# Fitting a nanobody to a DUF397 protein

How does a binder cover greasy side chains while also satisfying the acid and backbone groups beside them? Burying hydrocarbon is generally favorable, but a polar group stripped of water needs a new partner. That is the problem at this site on a DUF397 domain-containing protein from Actinomadura.

Target sequence: MGRLRIRSLKVGEDAYRWSAGHVHGPDGADCREVVRIARTGHRGRGLQVTFRPGRGLLVNDGYPMHDGLVWRAADDAPLNLHLPSVVRAVLDAAVERGWDTRSDLDLDGWELLDAVVARLPSAP

Starting nanobody: QVQLVESGGGLVQPGGSLRLSCAASGFTISDYGMGWYRQAPGKQRELVARFFNEDMTYYADSVKGRFTISGDNAKNTVYLQMNSLKPEDTAVYYCNAFDIAEAAGPNTEHYWGQGTQVTVSS

Predicted structure:
Amino acid sequence: MGRLRIRSLKVGEDAYRWSAGHVHGPDGADCREVVRIARTGHRGRGLQVTFRPGRGLLVNDGYPMHDGLVWRAADDAPLNLHLPSVVRAVLDAAVERGWDTRSDLDLDGWELLDAVVARLPSAP
Amino acid sequence: QVQLVESGGGLVQPGGSLRLSCAASGFTISDYGMGWYRQAPGKQRELVARFFNEDMTYYADSVKGRFTISGDNAKNTVYLQMNSLKPEDTAVYYCNAFDIAEAAGPNTEHYWGQGTQVTVSS
């Protein structure tokens, strides 16, 4: 619904454009956090990864300072989808799950999340 | 320097109440994910409650309905109101914080207070 800022990401010689943030439908319904990733020059939507709230699955419900924050309540810390390292992990997890980087694909972020967190090194 | 200082622990009878405080310095609590963990002897530390803002909080099932986490931005302090206390709530309670802007799941740096003892006993 709303327009998200587009940023770039390079992976070796490959270039991608991406955006992340909070999205909702009419009347503020259907709040969700979304990451969109596509090759630079791709004419379609590319990859869209969506995090919707649910039991023990938390997203920012319209509070601007926490835009892009997704969190399984059982985890010690959330993911900030505005961090390029997190977005790179999302990209790599999607490719591992079979995304060819050149097609449109919609994924449930919570189902991808274990693969994403496995690609983020633990803090010291 | 990030610092977290807990207070408010003590000895209380079952059914009683306590309010824990965590005074933060070196950062503004509205920029951080604030929380309380507890650790009983011989057990692993567990998350009790997490506070991002009044609309984004979490409670462990074992304390839901009895404990309330809240923040006071003016005092840069987070509170844990503990009601209907049970012997099973006996533990050292630790204040915890991480920078929301740097949150990357397992690649997130956590800061810890020194802990405050809560003992629930007849």

All structures and outcomes here are computed rather than measured, so real binding may differ. Numbering is sequential along each chain, not an antibody scheme. Every edit is made in the binder, and each mutant is built on and compared with the best design so far, called the reference.

## CDR3 along the target strand

Q: Does Ala103Val rate as positive, negative or null for affinity?

A: Strongly negative, the prediction says. In CDR3, Ala103 rests against target Pro78 and shares a backbone hydrogen bond with target Asn80. The mutant cannot be placed reliably, perhaps because branched valine crowds the closely paired backbones.

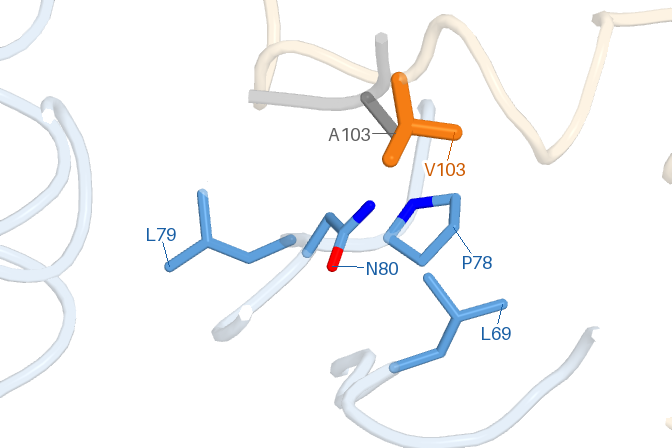
Ala103Val near target Leu69, Pro78, Leu79 and Asn80, with the old side chain gray, the new one orange and target residues blue. These views use one predicted model apiece and draw its polar contacts as dashes; some don't hold up in repeat predictions, and the text doesn't count them.

Q: Is it correct to say that Thr108Ile outperforms the reference?

A: No; it is predicted to underperform badly. Either side chain touches target Ala77, but the binder's Pro106 loses its backbone hydrogen bond with target Ala123. Replacing threonine may disturb the shape of CDR3.

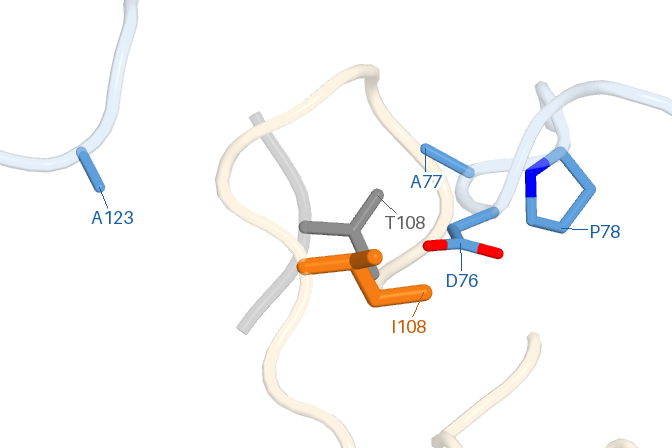
Thr108Ile with target Asp76, Ala77, Pro78 and Ala123.

Q: Is His110Lys a stronger or weaker binder than the reference?

A: Much weaker, as modelled. This CDR3 histidine lies against target Asp76, and lysine turns that contact into a salt bridge. Elsewhere, binder Asn107 gains a hydrogen bond to target Pro121, while binder Met56 leaves target Leu69. These changes do not explain so large a drop.

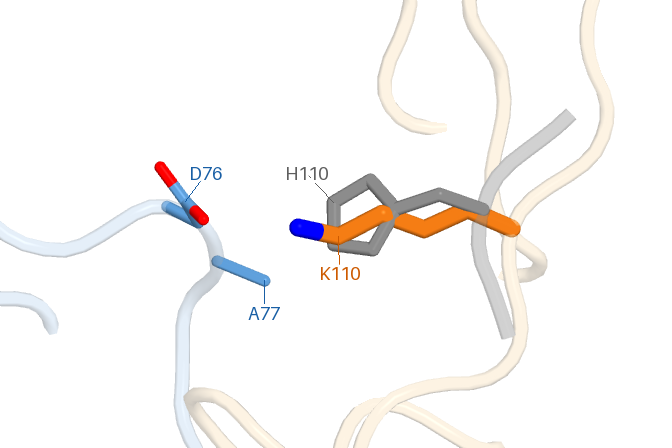
His110Lys with target Asp76 and Ala77.

## Around the target's Leu69 and Trp71

Q: Is Arg50Trp positive, negative or null for affinity?

A: Heavily negative in the prediction. Arg50, in CDR2, leans on target Trp71 and hydrogen-bonds to the backbone of target Asp76. With tryptophan, no dependable arrangement emerges. A rigid ring probably cannot combine the two jobs as flexible arginine does.

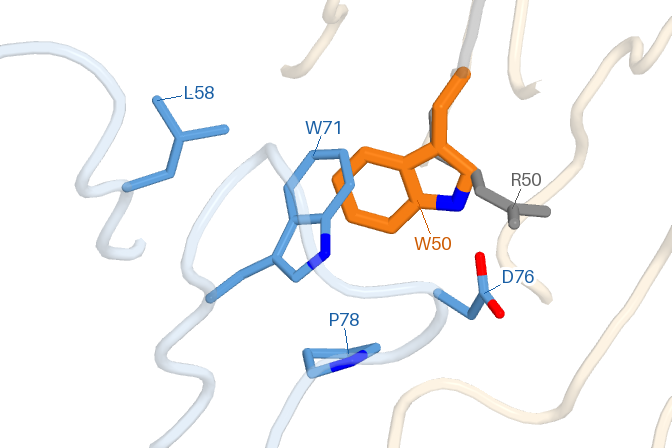
Arg50Trp laid onto the earlier design's pose, with target Leu58, Trp71, Asp76 and Pro78.

Q: Does Ile100Leu outperform the reference?

A: Yes, it is predicted to, and it becomes the reference. Leucine keeps this CDR3 position's contact with target Leu69 and its backbone hydrogen bond to target Asn80, but drops target His66. Binder Phe52 and Met56 also come away from Leu69. Since contacts are lost, the benefit may lie in an easier fit when the side chain branches farther from the backbone.

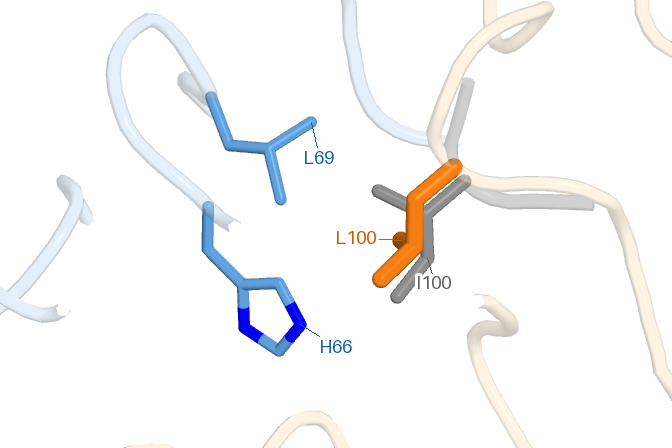
Ile100Leu with target His66 and Leu69.

Q: Does Thr57Ser make a stronger or weaker binder?

A: Stronger, as computed, and the edit is kept. Neither residue makes lasting contact with the target from this CDR2 position. However, binder Phe52 now reaches target Leu58 and Ala73, and binder Phe98 reaches target Trp71. Removing a methyl group may help these rings settle indirectly.

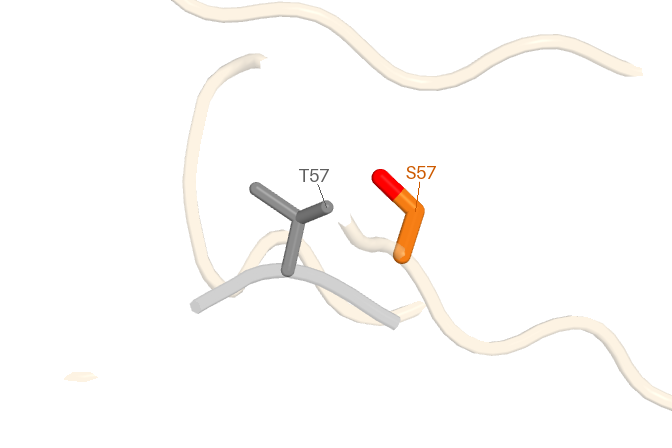
Thr57Ser, with no target residue close enough to draw.

## CDR3 and the target's C-terminal end

Q: How does Thr108Asn rate for affinity: positive, negative or null?

A: Sharply negative, by prediction. Threonine touches target Ala77, whereas the mutant has no trustworthy placement. With both a greasy and a polar replacement faring badly, this position may need threonine's particular combination of small size, branching and a hydroxyl.

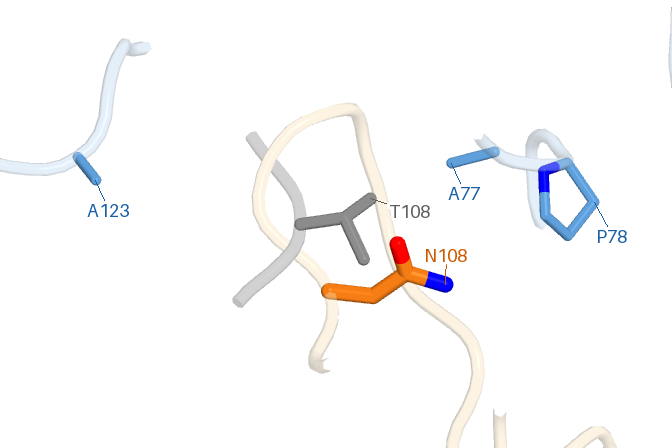
Thr108Asn with target Ala77, Pro78 and Ala123.

Q: Is it correct that Asn53Asp/Pro106Leu outperforms the reference?

A: No; it is expected to fall far short. In the reference, CDR2's Asn53 hydrogen-bonds to target Asp61, while CDR3's Pro106 nestles against target Val117 and Leu120 and pairs backbones with Ala123. The mutant's binding mode is uncertain. Aspartate could repel Asp61, and losing proline could loosen the loop, but the two effects cannot be separated.

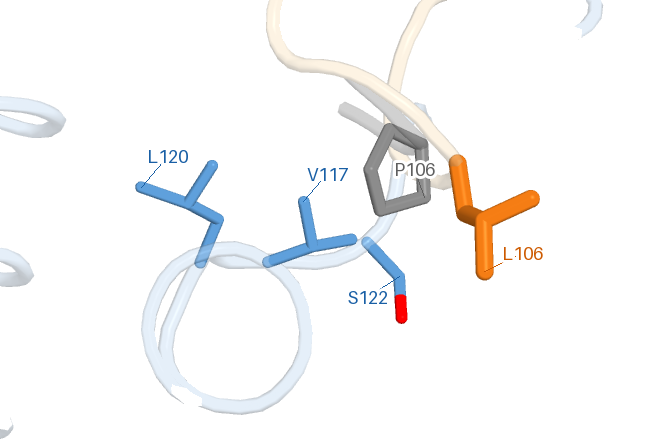
Pro106Leu with target Val117, Leu120 and Ser122.

Q: Is Asn107Phe stronger or weaker than the reference?

A: Weaker, in the model. Asparagine lies against target Leu120 and Pro121, and phenylalanine against Leu120 and Ser122. Distant contacts shift too, with binder Phe52 trading target Leu58 and Ala73 for His66. The bulky ring may be nudging the whole interface.

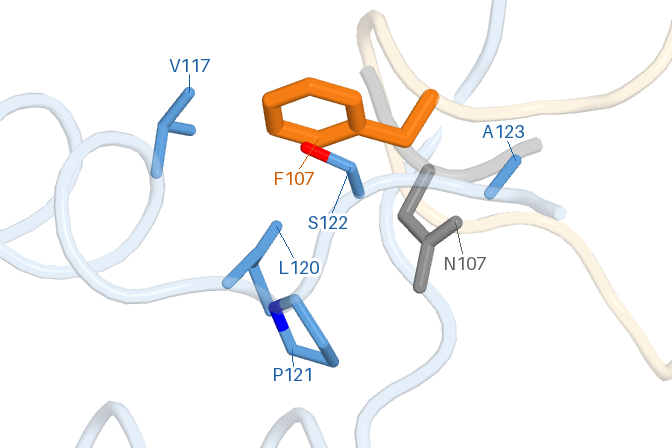
Asn107Phe with target Val117, Leu120, Pro121, Ser122 and Ala123.

Q: Does Glu109Tyr count as positive, negative or null for affinity?

A: Null, most likely: the prediction is about level, so the reference stays. Glutamate only grazes target Ala123, and tyrosine finds no consistent partner. Some contacts rearrange elsewhere, but this side chain seems too peripheral to matter much.

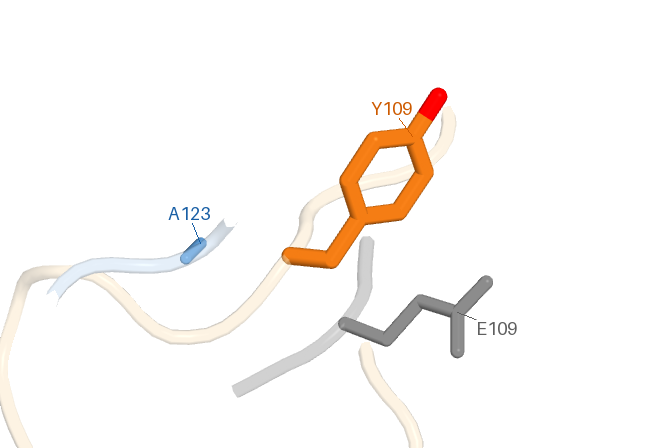
Glu109Tyr with target Ala123.

## The hydrophobic middle

Q: Does Arg50Trp/Asn53Tyr outperform the reference?

A: No; its computed performance is far poorer. Binder Trp50 contacts target Trp71 and Pro78 but lacks arginine's hydrogen bond to the Asp76 backbone. Binder Tyr53 meets target Met65 instead of bonding to Asp61, and the framework's Tyr37 loses its hold on target Asp76. Exchanging polar partners for bulk looks costly. Arg50Trp fares badly alone too, so the share due to Asn53Tyr is unknown.

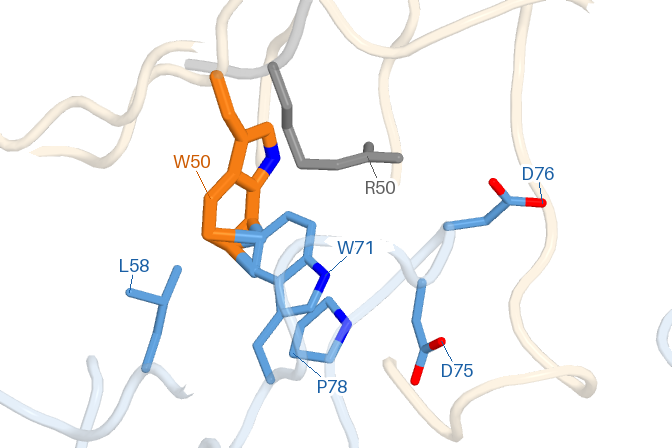
Arg50Trp with target Leu58, Trp71, Asp75, Asp76 and Pro78.

Q: Does Leu100Ile give a stronger or weaker binder?

A: Weaker, as predicted, so leucine stays. Isoleucine regains target His66 while keeping Leu69 and Asn80, and binder Asn107 recovers a backbone hydrogen bond with target Pro121. The preference for leucine thus holds with Ser57 in the binder, and extra contacts need not mean a better fit.

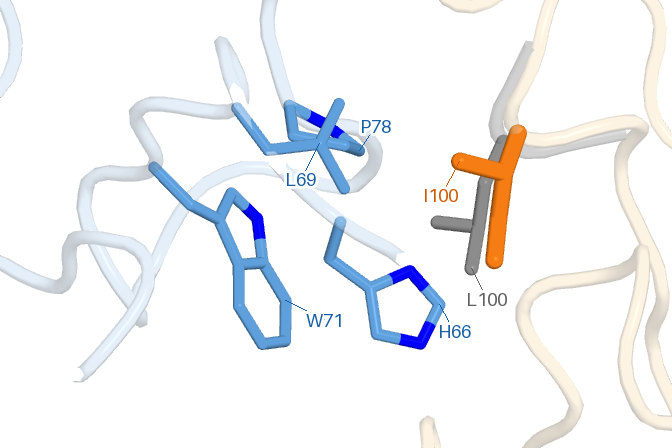
Leu100Ile with target His66, Leu69, Trp71 and Pro78.

Q: Is Phe98Met positive, negative or null for affinity?

A: Negative, according to the model. From CDR3, phenylalanine spans target Trp71, Ala77 and Pro78, while methionine reaches only Pro78. A flat ring probably fills this space better than a flexible chain.

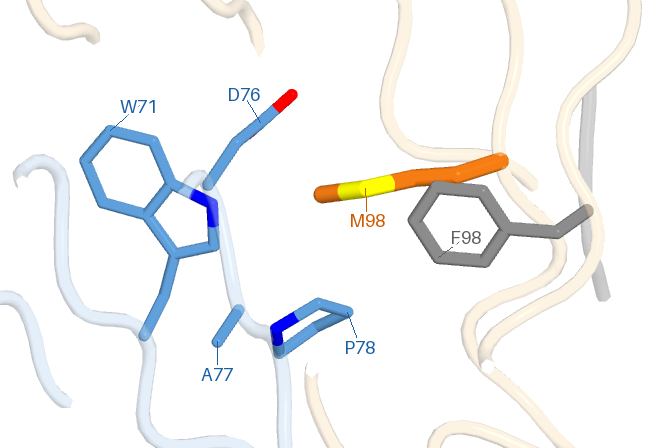
Phe98Met with target Trp71, Asp76, Ala77 and Pro78.

## Across the CDR3 loop

Q: Is it correct to say that Glu102Lys/Asn107Ser outperforms the reference?

A: Yes, it is predicted to, and both edits carry forward. Binder Glu102 only brushes target Asn80 and Leu83, and lysine just skims Leu83. At binder position 107, serine replaces packing against target Leu120 and Pro121 with hydrogen bonds to the Pro121 backbone, through both its own backbone and its hydroxyl. Elsewhere, binder Asp31 gains target Met65, and framework Leu47 gains target Trp71 and Asp76. Serine's bonding is a plausible cause, but the charge reversal could also contribute, and neither edit is tested alone.

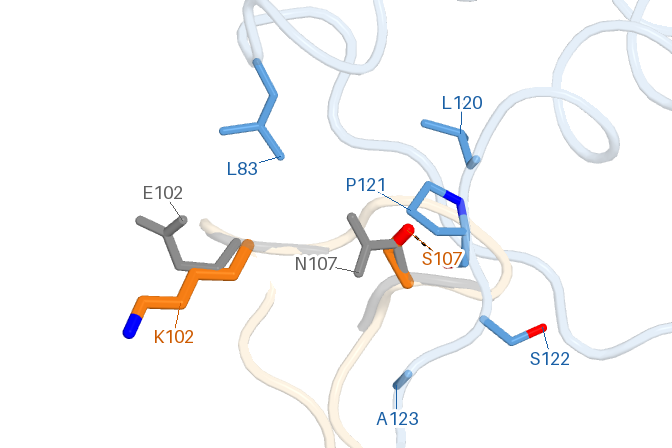
Glu102Lys/Asn107Ser with target Leu83, Leu120, Pro121, Ser122 and Ala123.

Q: Is Phe98Leu/Leu100Glu stronger or weaker than the reference?

A: Far weaker, as modelled. Binder Leu98 touches target Pro78, as phenylalanine does in this reference. Binder Glu100 keeps the backbone bond to target Asn80 and adds a hydrogen bond to His66, but puts a charge against greasy Leu69. Binder Arg50 also loses its salt bridge with target Asp76. Burying an acid may be costly, though losing the ring could matter as well.

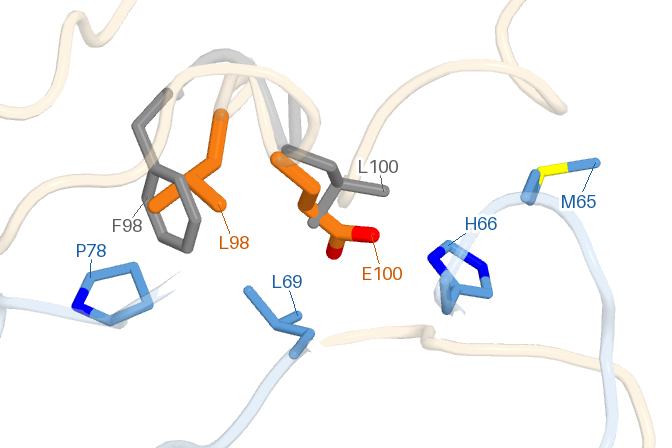
Phe98Leu/Leu100Glu with target Met65, His66, Leu69 and Pro78.

## The whole interface

The best design overall carries Thr57Ser/Ile100Leu/Glu102Lys/Asn107Ser. It is predicted to bind far better than the starting nanobody, with a confidently modelled interface.

Final sequence: QVQLVESGGGLVQPGGSLRLSCAASGFTISDYGMGWYRQAPGKQRELVARFFNEDMSYYADSVKGRFTISGDNAKNTVYLQMNSLKPEDTAVYYCNAFDLAKAAGPSTEHYWGQGTQVTVSS

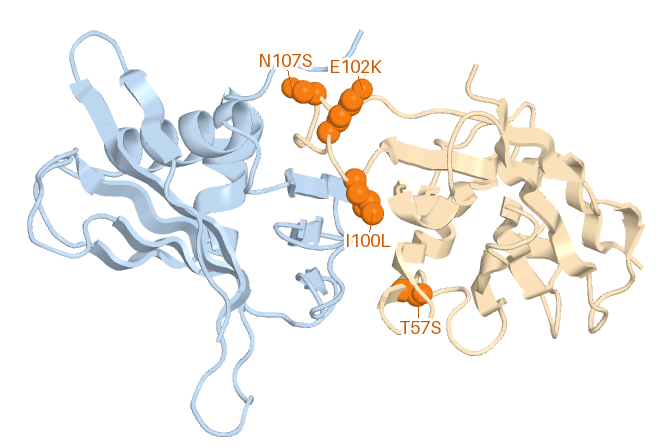
The final complex, with the target pale blue, the binder pale orange and side chains that differ from the start as orange spheres.

The predictions favor a binder that covers the target's Leu58, Leu69, Trp71 and Pro78 with well-fitted hydrophobic groups. Binder Phe52, Met56 and Tyr58 supply much of that cover, joined by an aromatic ring at 98 and leucine rather than isoleucine at 100. Polar partners meet the nearby acids: binder Tyr37 and Arg50 for target Asp76, and binder Asn53 for target Asp61.

Along CDR3, they favor compact residues where the backbone pairs with target Pro78, Asn80, Pro121 and Ala123. That means alanine at binder position 103, threonine at 108, probably proline at 106, and serine at 107, tested only alongside lysine at 102. In CDR2, serine at 57 is preferred despite having no steady target contact.

They disfavor tryptophan at binder position 50, added bulk at 103 or 107, lysine in place of His110, and probably an acid at 100. At this site, a new contact or salt bridge does not by itself promise better predicted binding.